Client: My target is an MmcQ/YjbR family DNA-binding protein from Streptosporangiaceae: MNEDEFTRHALSLPEVEQTTAYGPWGFALKVRGKSFAFIAMDGDVAHVKATREEQAAWAAEDPAAFEPSYSAGRFGWVLVRLPRADSGDVRELLTEAWRLTAPKRLLPKLSDADL

The starting nanobody is: QVQLVESGGGSVQPGESLRLSCQASGRGFSIISAAWYRQAPGKQRELVARILDGGSTNYGDSAWGRFTISRDNTRNTVYLQMTSLNVEDTAVYYCNGLFFDEETETPFEDYWGRGTQVTVSS

How does it sit?

Consultant: All structures and effects here are computed, not measured. Numbering runs sequentially along each chain, without an antibody scheme. The binder's CDR3 covers an aromatic surface formed by target Y22, W25, F38, F75 and W77, with salt bridges to target K49 and R74. CDR1 and CDR2 reach target S71 and its surroundings. Each trial is compared with the baseline, the best design so far.

Client: How do S30G and L98D alter recognition of the target?

Consultant: Predicted recognition worsens sharply, and no reliable pose emerges. Binder S30 only grazes target S71, whereas L98 rests against target Y22 and W25. A charge beside those rings is plausibly costly, though the substitutions are not separated.

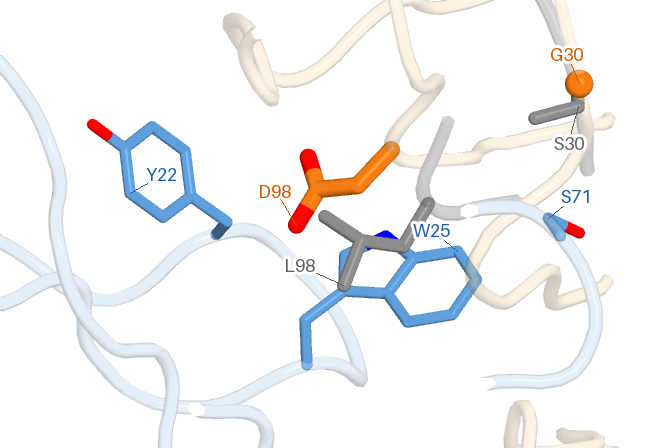
S30G and L98D near target Y22, W25 and S71, with old side chains gray, new ones orange and target residues blue. Throughout, dashed lines are the polar contacts of just the one model drawn; the text follows the consensus of the predictions, so the two can differ.

Client: Do I31F and D53G weaken or strengthen the association?

Consultant: They weaken it in the prediction. The backbone of binder residue 31 loses its hydrogen bond to target S71. In CDR2, glycine gives up D53's bond to that serine and most of its packing on target H47 and Y70. Either loss could matter.

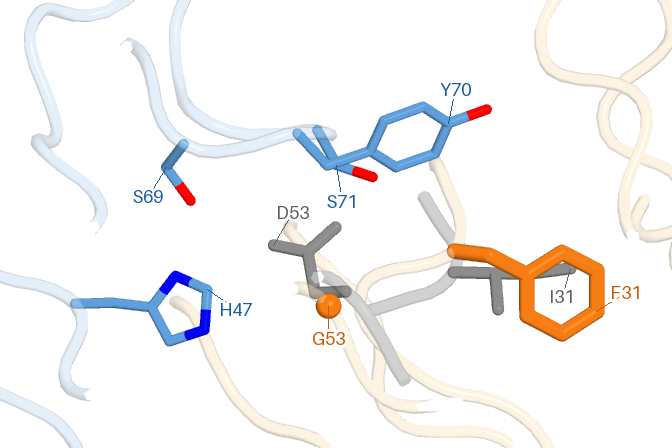
I31F and D53G with target H47, Y70 and S71.

Client: Tell me whether G54D and E105Y affect binding.

Consultant: They seem to: predicted binding falls steeply, leaving no trustworthy pose. Binder E105 forms a salt bridge with target K49, which tyrosine cannot reproduce. Replacing G54, at the interface's edge, may also strain CDR2.

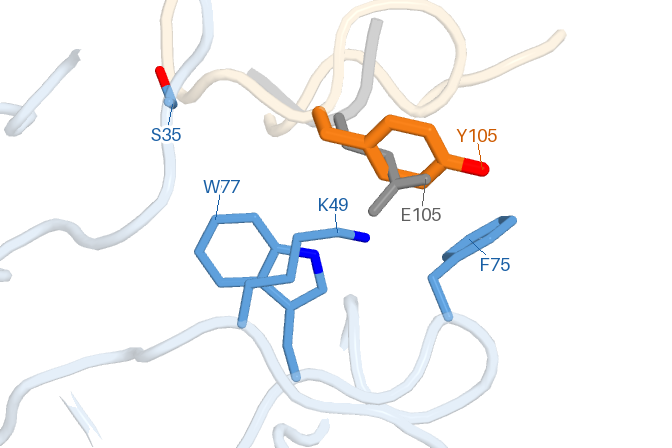
E105Y laid onto the earlier pose, with target K49, F75 and W77.

Client: What do L98Y and F100I do to recognition?

Consultant: It is predicted to be far poorer, with no dependable pose. Binder L98 lies against target Y22 and W25, and F100 against target F38, A72, F75 and W77. Both replacements can pack against rings, so shape probably matters here, at one position or both.

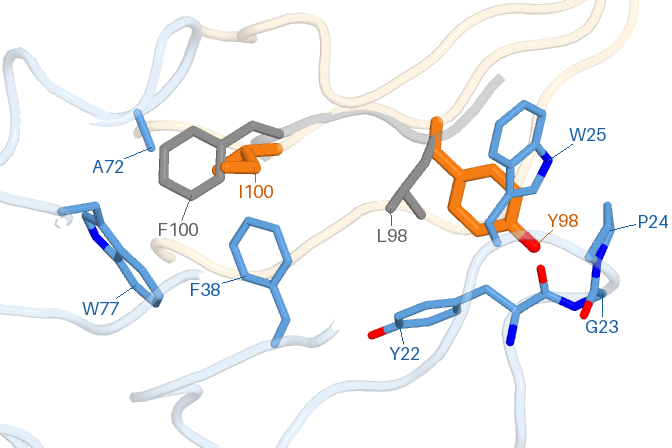
L98Y and F100I with target Y22, W25, F38 and W77.

Client: Does E109A weaken or strengthen the association?

Consultant: It strengthens the modelled association and enters the baseline. The CDR3 glutamate lies against target Y22 and W25 without a salt bridge, while alanine keeps just the Y22 contact. Removing an unpartnered charge from an aromatic surface may be the benefit.

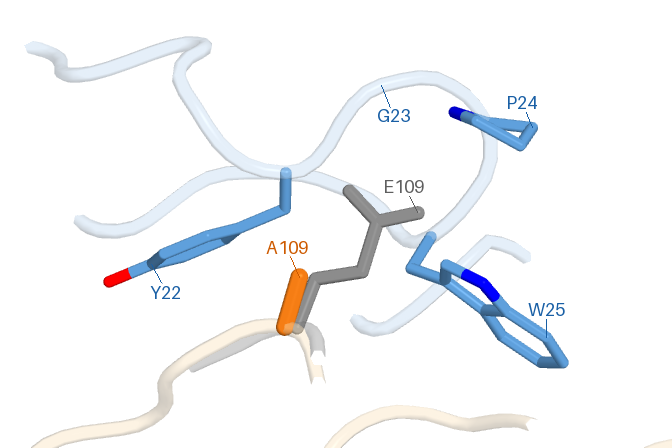
E109A with target Y22 and W25.

Client: Tell me whether I31L and A109G affect binding.

Consultant: Predicted binding becomes much weaker. Binder L31 makes a backbone hydrogen bond to target S71, but G109 leaves target Y22, and binder I32 and L52 also lose packing. Alanine's methyl may be useful, although I31L could share the blame.

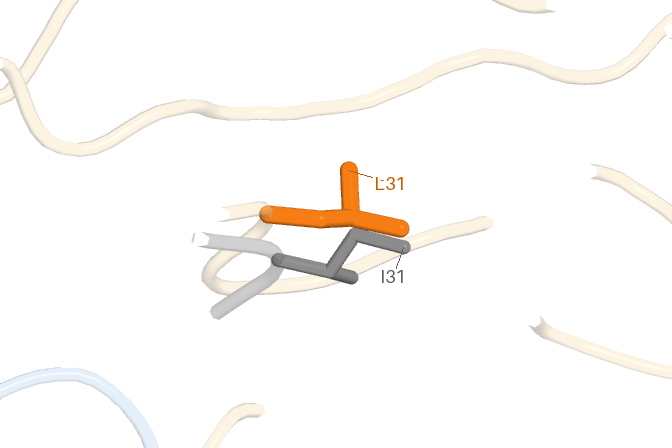
I31L, with no target residue close enough to draw.

Client: How do L52F and G97T alter recognition?

Consultant: It worsens greatly in the prediction. Binder residue 52 moves from target M41 and D42 to W25, while residue 97 still only skims W25. The pose shifts, and binder F100 loses target F38. Added bulk at either site may displace the loops.

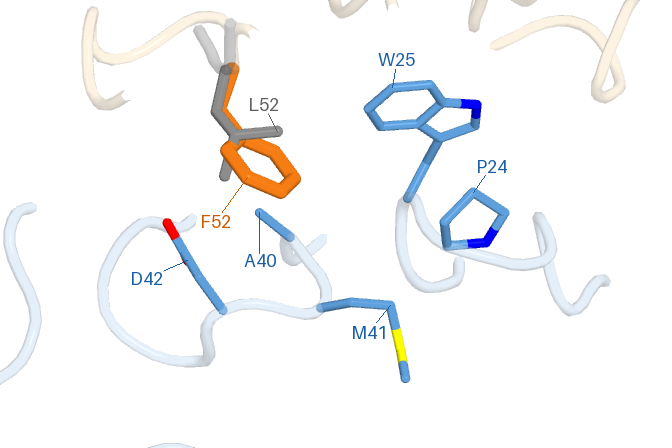
L52F with target W25, M41 and D42.

Client: Is the association weaker or stronger with S33N?

Consultant: Stronger, as predicted, so S33N joins the baseline. This CDR1 residue stays against target W25, and the longer amide reaches the backbone of target A40. That hydrogen bond may outweigh the packing lost at binder L52 and P107.

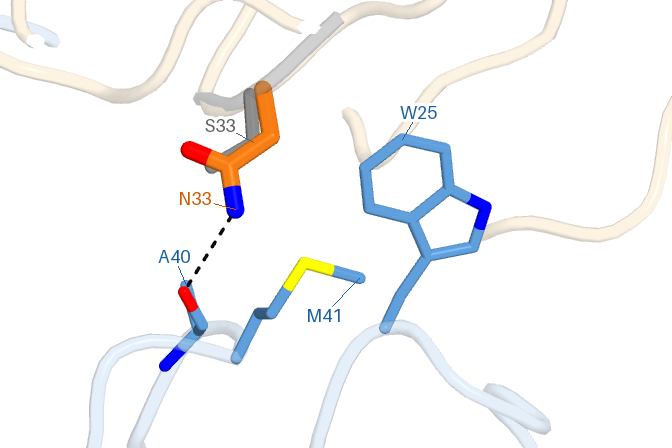
S33N with target W25 and A40.

Client: Tell me whether N58D affects binding.

Consultant: It doesn't appear to: predicted binding is about the same, and the baseline stays. Neither side chain at this CDR2 position makes lasting contact with the target.

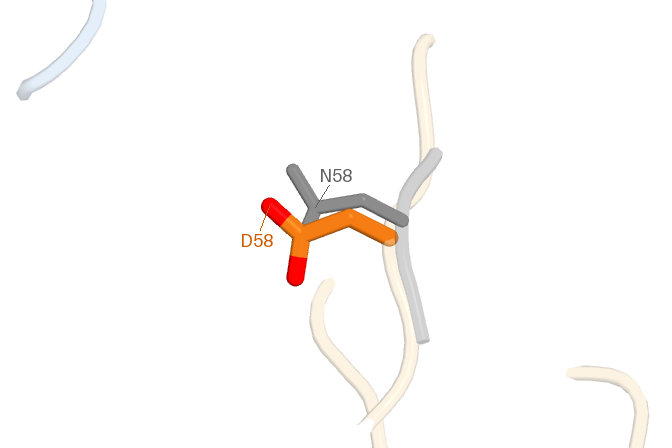
N58D, with no target residue near enough to show.

Client: How do G54V and L98T alter recognition?

Consultant: Predicted recognition drops sharply, without a credible pose. Binder G54 just brushes target Y70, but L98 sits against target Y22, W25 and A40. Smaller, polar threonine probably covers that patch poorly, though valine could also disturb CDR2.

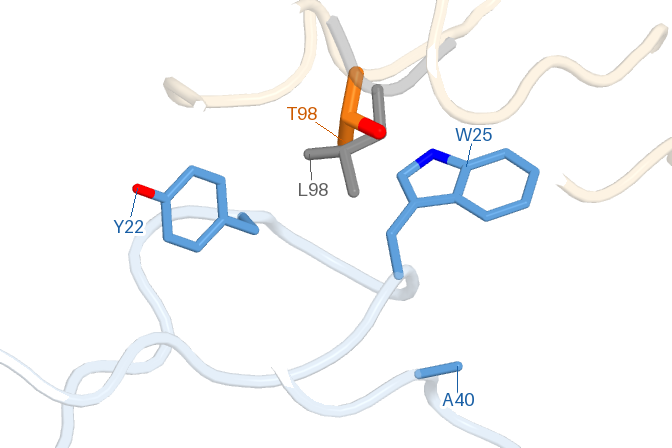
L98T with target Y22, W25 and A40.

Client: Does P107M weaken or strengthen the association?

Consultant: It greatly weakens the computed association. Methionine keeps the backbone bond to target Y22 and the contact with F38, but trades packing on Y22 for target H47 and W77. Binder N33 loses its bond to target A40, and I32 leaves target F38. The long side chain may unsettle CDR1.

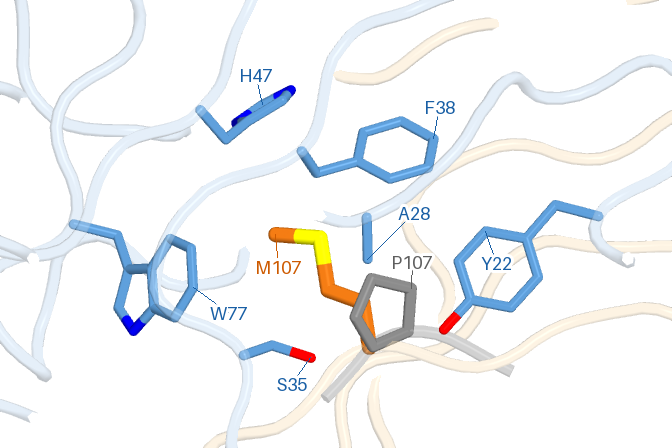
P107M with target Y22, F38, H47 and W77.

Client: Tell me whether G97Y affects binding.

Consultant: It seems to: predicted binding weakens. At the base of CDR3, tyrosine touches target W25 as faintly as glycine does, while binder N33 loses its bond to target A40. The ring may disturb its neighbours without adding useful packing.

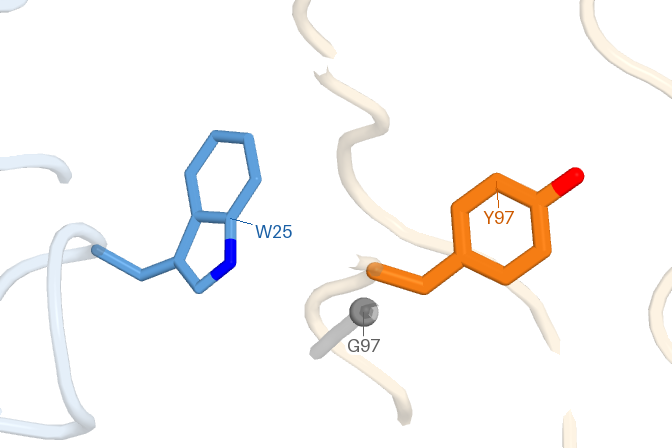
G97Y with target W25.

Client: How does D53S alter recognition?

Consultant: Modelled recognition worsens. Binder D53 packs against target Y70 and hydrogen-bonds to both the backbone and side chain of S71. Serine bonds to target H47 instead, apparently a poor exchange for the carboxylate's hold on that loop.

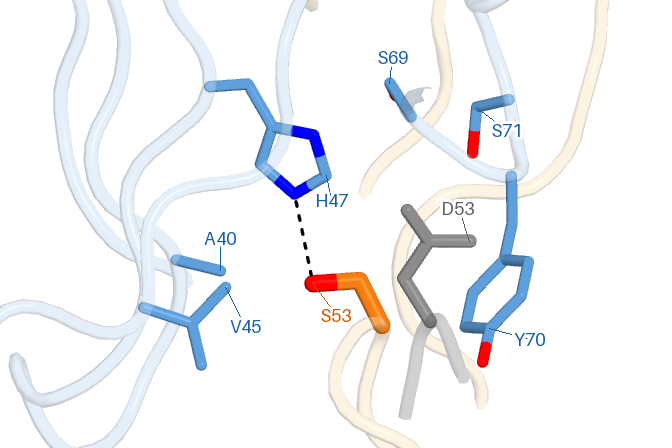
D53S with target H47, Y70 and S71.

Client: Do I32M and P107D weaken or strengthen the association?

Consultant: They strengthen it in the prediction, and both enter the baseline. Binder residue 32 moves from target F38 to H47. Residue 107 leaves target Y22 and F38, ending up just within reach of G33. The pose shifts: binder N33 loses its bond to target A40, but framework Y37 meets target P24, and binder R50 meets target W25. The new seating may explain the gain, which belongs to the pair.

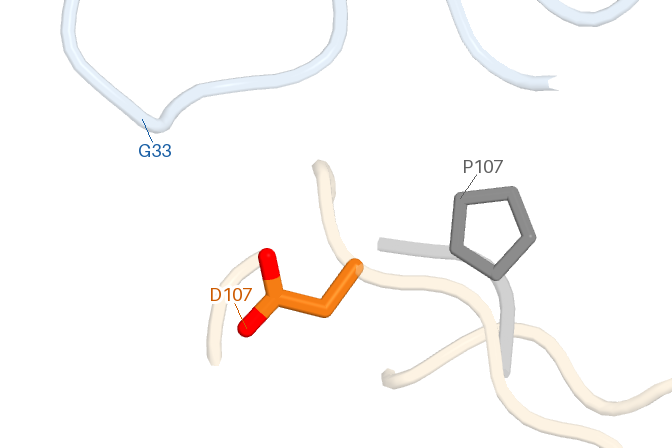
P107D near target G33, with the old binder laid onto the new pose.

Client: Tell me whether D53N and G54N affect binding.

Consultant: Predicted binding is far weaker. Binder N53 stays against target Y70 but lacks aspartate's hydrogen bonds to Y70 and S71, while N54 only grazes target R81. Even a similarly shaped amide may not replace the carboxylate, though G54N confounds the comparison.

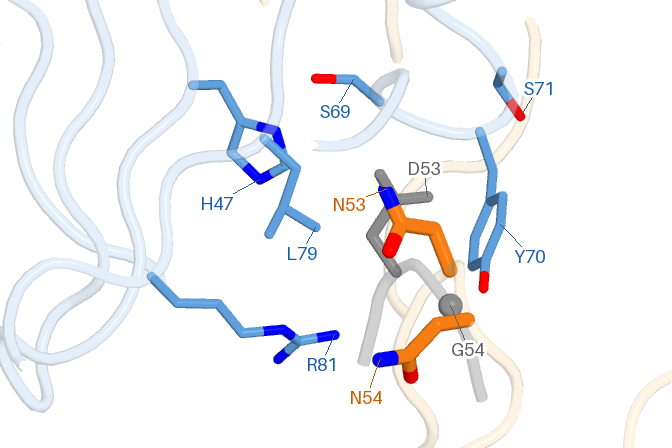
D53N and G54N with target Y70, S71 and R81.

Client: How does T106S alter recognition?

Consultant: Predicted recognition is essentially unchanged, so the baseline keeps threonine. The CDR3 backbone bonds to target S35 either way. Serine adds a bond to target K49, perhaps offset by binder D53 losing contact with target H47.

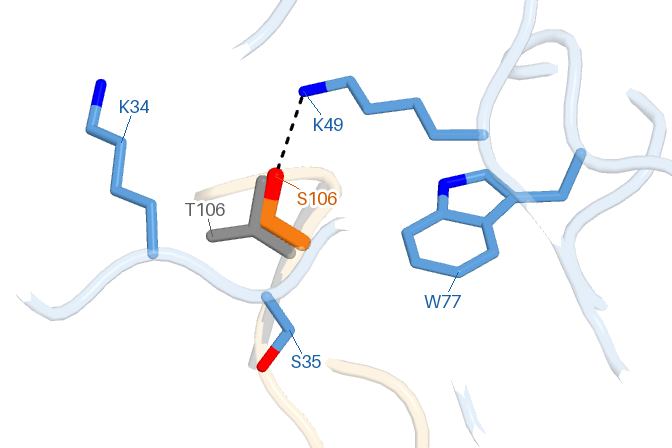
T106S with target S35 and K49.

Client: Does D53Y weaken or strengthen the association?

Consultant: It weakens the predicted association. Tyrosine lies against target H47 and L79 but forfeits the hydrogen bonds to Y70 and S71. This site appears to value polar bonding over hydrophobic bulk.

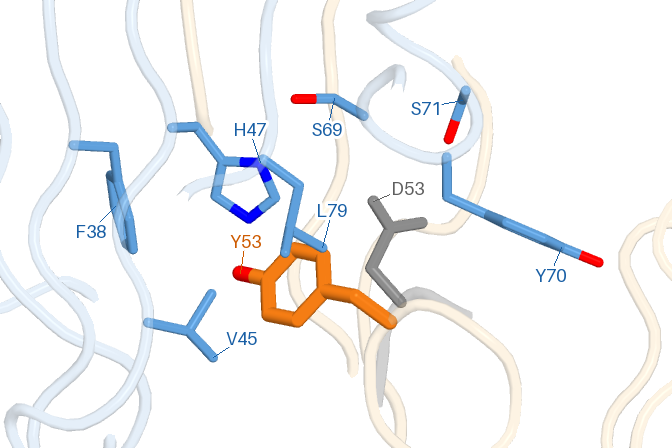
D53Y with target H47, Y70, S71 and L79.

Client: Tell me whether G97W affects binding.

Consultant: It seems to: predicted binding declines. Tryptophan, like glycine, hardly contacts target W25, and binder T106 gains a backbone-to-backbone bond with target S35. The contacts don't explain the decline.

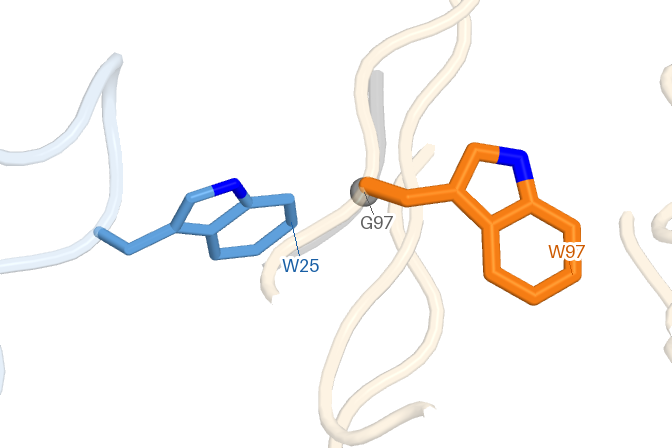
G97W with target W25.

Client: Which design comes out best?

Consultant: The one carrying I32M, S33N, P107D and E109A, predicted to bind far better than the start and with a confidently modelled interface: QVQLVESGGGSVQPGESLRLSCQASGRGFSIMNAAWYRQAPGKQRELVARILDGGSTNYGDSAWGRFTISRDNTRNTVYLQMTSLNVEDTAVYYCNGLFFDEETETDFADYWGRGTQVTVSS

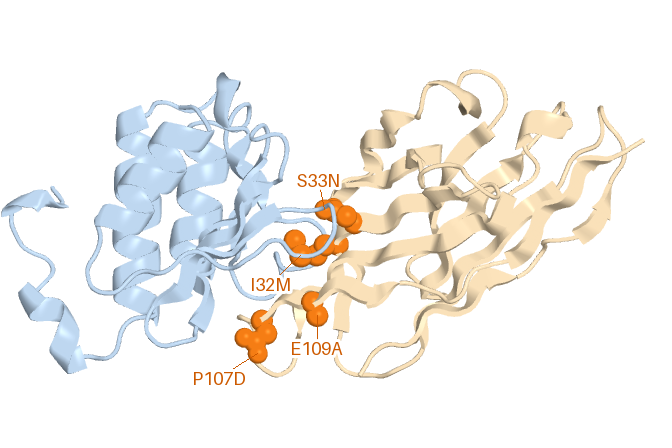
The final complex, with the target pale blue, the binder pale orange and side chains that differ from the start as orange spheres.

Client: What does this target want from a binder?

Consultant: The predictions favor hydrophobic cover for its aromatic surface. Binder L98 covers target Y22, W25 and F38; F100 covers A72, F75 and W77; and F108 covers Y22, F38 and W77. Target W25 is also surrounded by binder N33, A35, R50, L52 and N96.

Around that core, they favor well-placed polar groups. Binder D53 bonds to target Y70 and S71, and every variant replacing it fares worse. Binder E102 pairs with target R74 and binder R50 with target D42, though neither is tested by substitution.

They also prefer asparagine to serine at binder position 33, alanine to glutamate at 109, and M32 with D107 as a pair. They argue against bulk at 97 and against P107M. Replacing G54 or L98 also looks risky, although the evidence there comes only from paired substitutions.